Q: What is the target?

A: An acyl carrier protein from Actinomadura. The binder is a nanobody.

Q: Here is the target sequence: MQRSMDASQRAQVREIVAEILELDPEEILPASHFREDHGADSMSLIDILGSLEKEFDVSIDETELARMVSLDGVLAVLADAEAA

And the starting nanobody: QVQLVESGGGLVQAGGSLRLACIASGRTFDIRAMAWFRQAPGKEREFVAAIRWLLGRTYYGESVKGRFTISRDNAKNTVYLQMNRLKPEDTAVYFCAARLSYRKPPSDLNGYDFWGQGTQVTVSS

The two are predicted to dock like this:
């Protein structure tokens, strides 16, 4: 079952990613690649996953990290995630 | 547009404890981190501790790690510094700082946009 993400939730996700990657939110475009465009490492991506699980009260399998390569990917994963 | 007011400084014996508070006011919704720095007479301003506002991640200078704890109260726009096992070398003016950007390391004083007036902490032997 897929949840709908409103503009406020999308902004919240962007802010969380920005804090972890040490970027200002304006630097993170929806399709920009966390690793290739922003220098993210695997620890940062794991931190993003865990922080989103906590903030949105969802469960995200670590296999979803392959999809969590951009804001668009993260939002898609969150839309598919099951309640924790 | 952000004002920072420190409190809680004073004179304490070595081995004692103090709790500093910093209240932020004004346009506080853009604050991304708050920190404590300190400056002893004749020395450079030194990083003490920082806290990222959204996720609460904390950072400490090596000389205070394990003895000091930074925390926050989001509802009051307040950050605290609990200082335990104080030593004479902790004597300094303690400054609260706030920043609007995530970009620079939390220990880089040049990353902070607003500063308080400072509060004196004196640790006697």
């Amino acid at each position: 079952m897929q949840r709908s993400m409103d503009a406020s939730q999308r902004a919240q996700v962007r802010e969380i990613v920005a804090e972890i990657l040490e970027l200002d939110p304006e630097e993170i475009l929806p399709a920009s690649h966390f690793r290739e465009d922003h220098g993210a490492d695997s620890m940062s991506l794991i931190d993003i996953l865990g922080s989103l699980e906590k903030e949105f009260d969802v469960s995200i399998d670590e296999t979803e990290l392959a999809r969590m390569v951009s804001l668009d990917g993260v939002l898609a994963v969150l839309a598919d995630a099951e309640a924790a | 547009q952000v004002q920072l007011v420190e409190s809680g400084g004073g004179l304490v014996q070595a081995g004692g404890s103090l709790r500093l508070a910093c209240i932020a006011s004004g346009r506080t919704f853009d604050i991304r981190a708050m920190a404590w720095f300190r400056q002893a007479p004749g020395k450079e301003r030194e990083f003490v501790a920082a806290i990222r506002w959204l996720l609460g991640r904390t950072y400490y200078g090596e000389s205070v790690k394990g003895r000091f704890t930074i925390s926050r109260d989001n509802a009051k726009n307040t950050v605290y510094l609990q200082m335990n096992r104080l030593k004479p070398e902790d004597t300094a003016v303690y400054f609260c700082a706030a920043r609007l950007s995530y970009r620079k390391p939390p220990s880089d004083l040049n990353g902070y946009d607003f500063w308080g007036q400072g509060t004196q902490v004196t640790v006697s032997s």

Where is the site?

A: On an acidic face of the target, taking in helical residues Glu15, Ile16, Glu19, Ile20, Glu27, Asp47 and Ser51, and the Glu22 to Asp24 loop. Numbering is sequential along each chain, with no antibody scheme. All structures and binding changes here are computed, not measured. Each mutant is a variant of the template, the best nanobody so far.

Q: Give me a call on L54I/L55G/S101L: keep, cut, or indifferent?

A: Cut; predicted binding worsens sharply, with no reliable pose. The template's CDR2 leucines cover the target's Ile16, and Ser101 in CDR3 hydrogen-bonds to its Asp24. Gly55 removes a hydrophobic side chain and Leu101 a hydroxyl, but the blame cannot be divided.

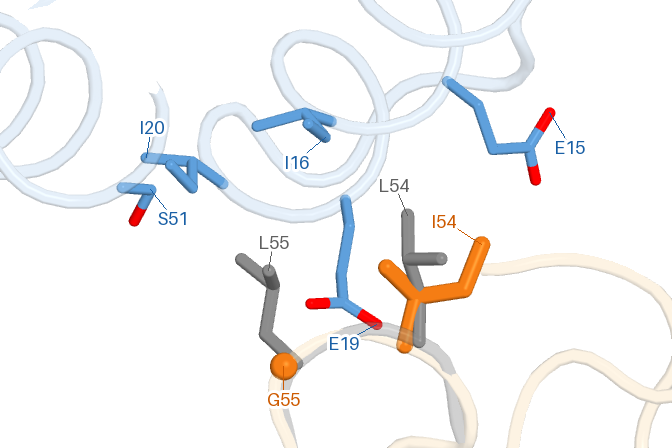
L55G and L54I overlaid on the template's pose near target Ile16, Glu19 and Ile20, with old side chains gray, new ones orange and target residues blue. Here and below, any dashes link polar atoms that lie close in one sampled model; the text counts only contacts that most of the models share.

Q: Does R57L leave the target bound more firmly?

A: No, less firmly in the prediction, and the pose becomes uncertain. Arg57 in CDR2 forms a salt bridge with the target's Asp47, which leucine cannot replace.

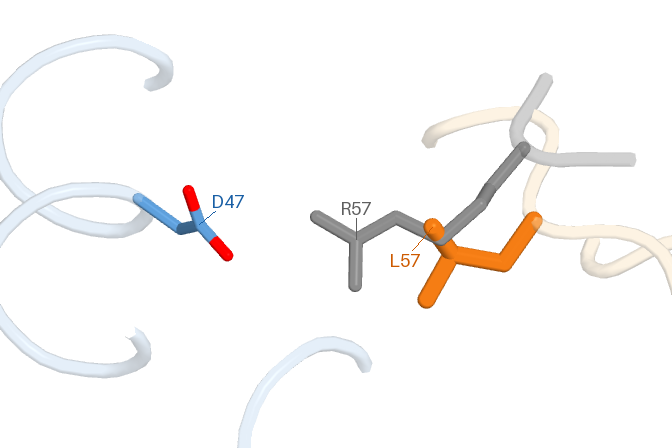
R57L beside target Asp47.

Q: Explain briefly how S101H changes binding.

A: It leaves predicted binding about as is, so the template stays. Histidine only grazes the target's Asp24, and the binder's Tyr102 loses its backbone hydrogen bond there. New packing by binder Arg52 and Arg103 may compensate.

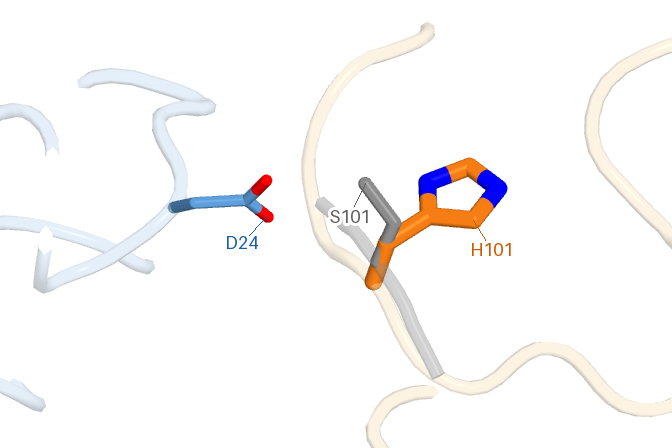
S101H beside target Asp24.

Q: Does L54M/R57Y/R103L make the binder stick better?

A: No, predicted binding is far worse, and no convincing pose emerges. Losing both arginines removes salt bridges to the target's Asp47 and Glu27, a plausible cause, though Met54 may contribute.

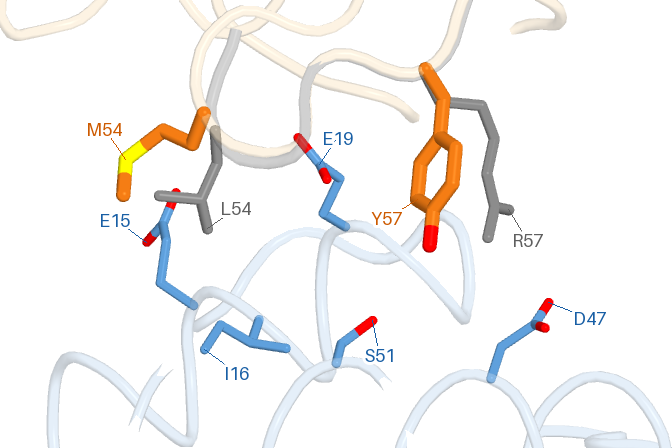
L54M and R57Y overlaid on the template's pose near target Glu15, Ile16, Glu19 and Asp47.

Q: How would R32Y change engagement with the target?

A: It greatly weakens modelled engagement, leaving the pose unresolved. Arg32 in CDR1 pairs with the target's Glu15 and rests against its Pro25. A rigid, uncharged ring may fit poorly there.

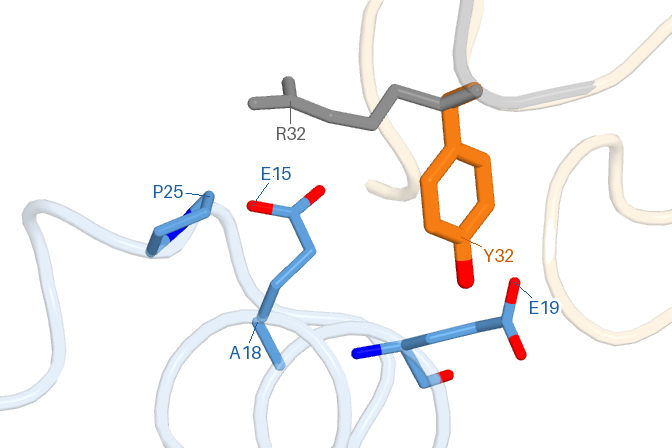
R32Y overlaid on the template's pose near target Glu15 and Pro25.

Q: Keep or cut R32K/W53F/L54V?

A: Keep; predicted binding improves greatly, and this becomes the template. Lys32 retains the salt bridge to the target's Glu15 but leaves Pro25. Phe53, like the tryptophan, only brushes target Glu19. Val54 keeps leucine's contacts and adds packing on Glu19, while binder Arg57 gains a hydrogen bond to target Ser51. The fit may be snugger, but no substitution can be credited alone.

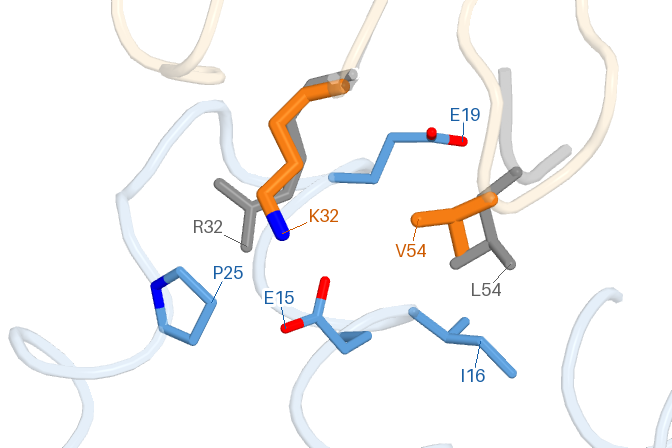
L54V and R32K near target Glu15, Ile16, Glu19 and Pro25.

Q: Is the target held more firmly with V54N/L55D/S101Y?

A: No, far less firmly by prediction, with no dependable pose. Val54 and Leu55 bury the target's Ile16, and Leu55 also its Ile20. Polar replacements probably suit that patch badly, especially aspartate amid acidic residues. Tyr101 also replaces the serine bonded to target Asp24.

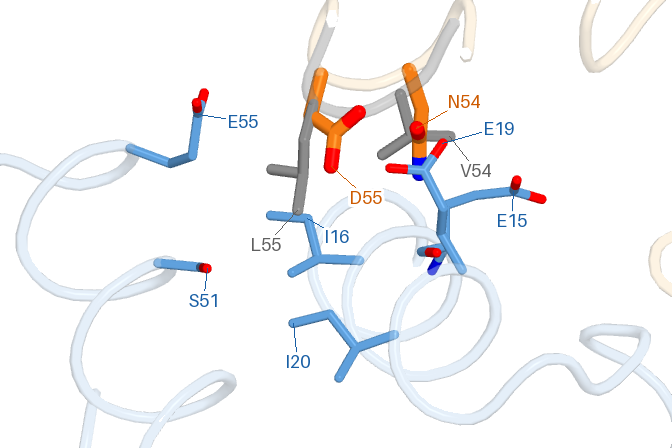
L55D and V54N overlaid on the template's pose near target Ile16, Glu19, Ile20 and Glu55.

Q: What does R52P/V54P/S101N do to binding?

A: It severely erodes predicted binding, and the placement is uncertain. Arg52 in CDR2 forms a salt bridge with the target's Glu22, and Val54's backbone hydrogen-bonds to its Glu19. Proline has neither charge nor a backbone NH and may distort the loop. Asn101's share is unknown.

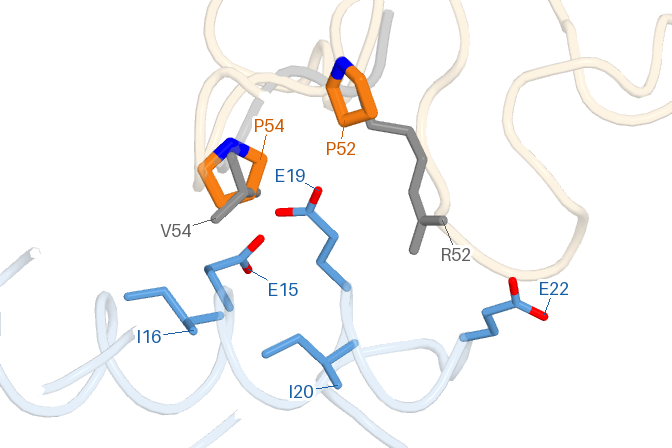
V54P and R52P near target Glu15, Ile16, Glu19 and Glu22.

Q: Does the nanobody stick better with R99L?

A: Yes, predicted binding improves, making this the template. Neither side chain at this CDR3 position steadily touches the target, and binder Lys32 even loses its salt bridge to target Glu15. The contacts do not explain the gain; an effect on loop shape is possible.

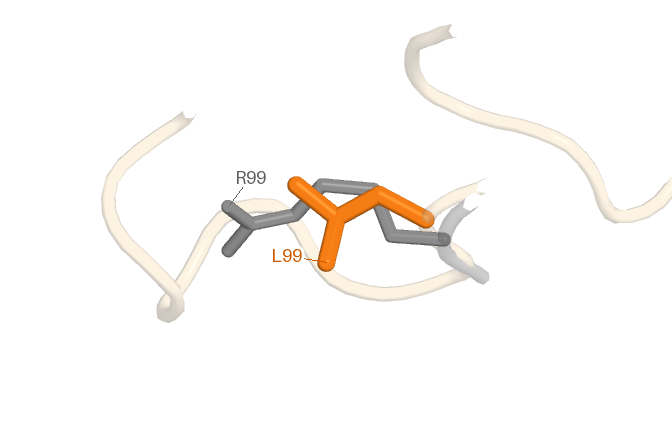
R99L, with no target residue close enough to draw.

Q: How would R52N/F53K/R57E affect engagement?

A: Computed engagement weakens sharply, with no trustworthy pose. Asn52 gives up the charge that pairs with the target's Glu22, and Glu57 would likely repel its Asp47. Lys53, at a position skimming target Glu19, evidently does not make up for this.

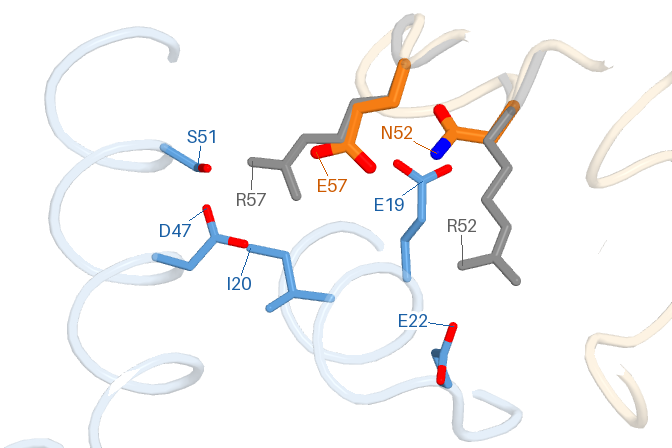
R57E and R52N overlaid on the template's pose near target Glu19, Glu22, Asp47 and Ser51.

Q: What is your call on S101K?

A: Cut; predicted binding is much worse. Lysine replaces serine's hydrogen bond to the target's Asp24 with a salt bridge, and binder Lys32 regains target Glu15. But neighbouring Tyr102 loses its hydrogen bonds to target Glu15 and Asp24 and its packing on Ala18, gaining a bond to Glu19. Histidine cost only the Asp24 bond among these, so the wider disturbance of the tyrosine may be what matters.

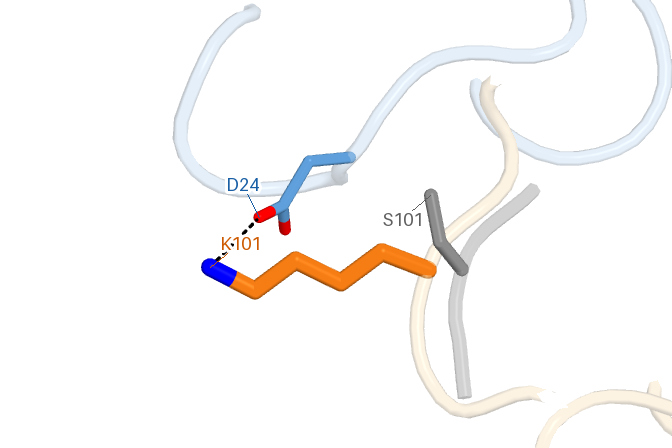
S101K beside target Asp24.

Q: Does F53V/L100V/N110D give a firmer hold?

A: No, a looser one is predicted. Position 53 still only grazes the target's Glu19, and CDR3 positions 100 and 110 make no lasting contact before or after. Binder Lys32 recovers its salt bridge to target Glu15, so the contacts leave the decline unexplained.

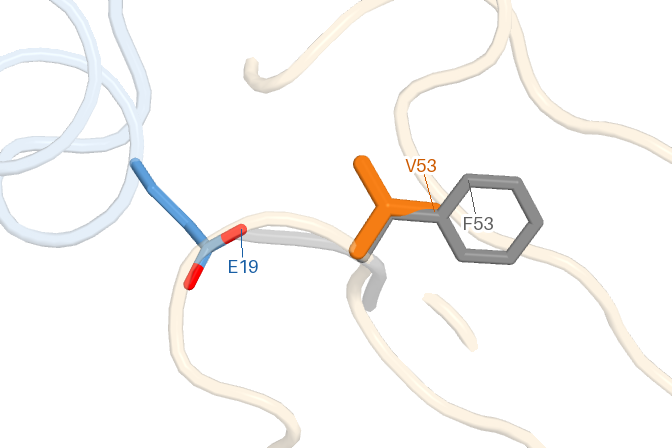
F53V beside target Glu19.

Q: How does V54R change binding?

A: It badly erodes predicted binding, and no clear pose remains. Valine nestles against the target's Glu15, Ile16 and Glu19. Despite those acids, a long charged side chain appears unsuited to a spot that accepts valine or leucine.

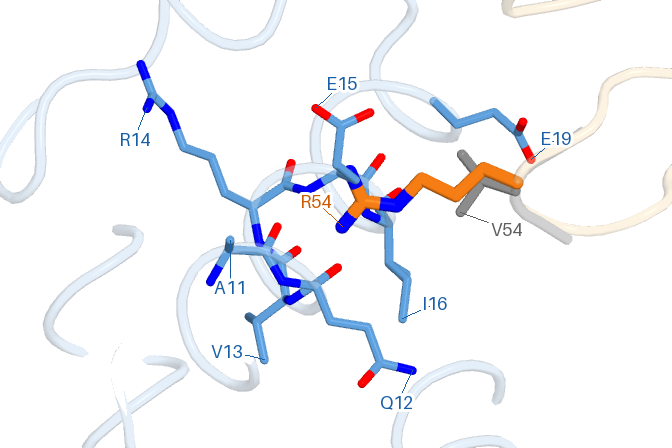
V54R overlaid on the template's pose along target Ala11 to Ile16 and Glu19.

Q: Would Y102W make the binder stick better?

A: No, predicted binding is far worse, with the pose in doubt. Tyr102 lies against the target's Glu15, Ala18, Glu19, Glu22, Leu23 and Pro25, hydrogen-bonding to Glu15 and, through backbone, Asp24. Tryptophan lacks the hydroxyl and is probably too bulky.

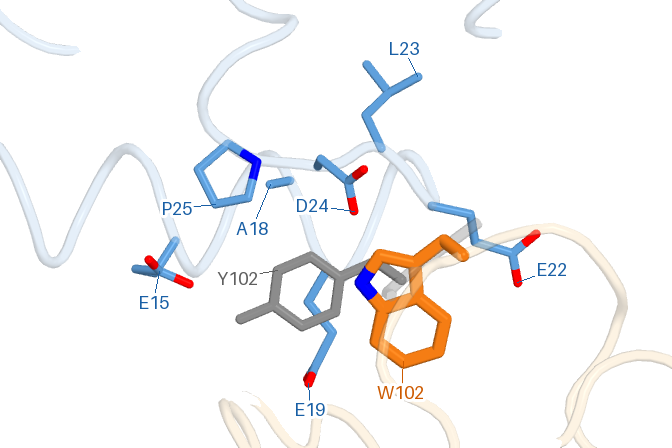
Y102W among target Glu15, Ala18, Glu19 and Glu22 to Pro25.

Q: How would V54S alter engagement?

A: It greatly weakens expected engagement, with no settled pose. Small, polar serine presumably cannot cover the target's Ile16 as valine does, again suggesting a need for hydrophobic packing.

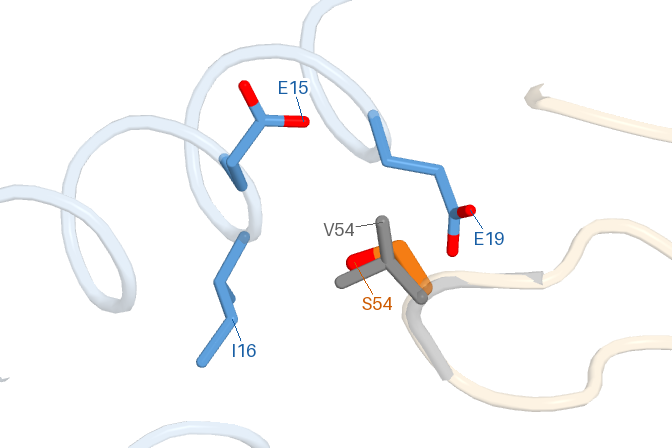
V54S overlaid on the template's pose near target Glu15, Ile16 and Glu19.

Q: V54A/S101A/Y102L: keep, cut, or indifferent?

A: Cut; predicted binding drops steeply, and no credible pose is found. Ala54 offers less surface to the target's Ile16, Ala101 has no hydroxyl for its Asp24, and Leu102 lacks tyrosine's ring and hydroxyl. Any of these could contribute.

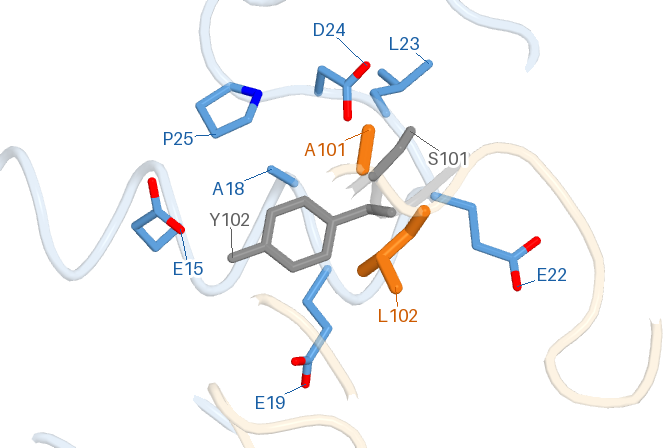
Y102L and S101A near target Glu15, Ala18, Glu19 and Glu22 to Pro25.

Q: Which design comes out best?

A: R32K/W53F/L54V/R99L, predicted to bind far better than the start, with a confidently modelled interface: QVQLVESGGGLVQAGGSLRLACIASGRTFDIKAMAWFRQAPGKEREFVAAIRFVLGRTYYGESVKGRFTISRDNAKNTVYLQMNRLKPEDTAVYFCAALLSYRKPPSDLNGYDFWGQGTQVTVSS

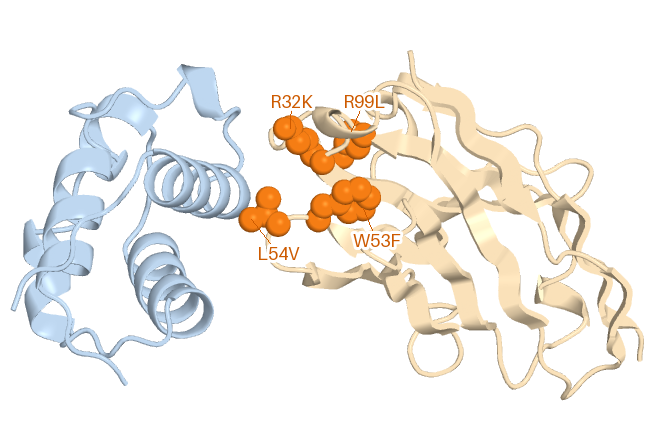
The final complex, with the target pale blue, the binder pale orange and side chains that differ from the start as orange spheres.

Q: What does this target want from a binder?

A: The predictions favor a hydrophobic centre edged with positive charge. On the binder, Val54 and Leu55 cover the target's Ile16 and Ile20 and bond through backbone to Glu19, while Tyr102 fits between target Glu15 and Pro25. Binder Arg52, Arg57 and Arg103 pair with target Glu22, Asp47 and Glu27 respectively, though only Arg57 is changed on its own. Position 101 suits serine or histidine, and leucine beats arginine at 99 without steady contact.

The predictions disfavor serine or arginine at binder position 54, tryptophan at 102, tyrosine at 32 and leucine at 57. They also disfavor lysine at 101: even on this acidic target, an added salt bridge can accompany weaker modelled binding.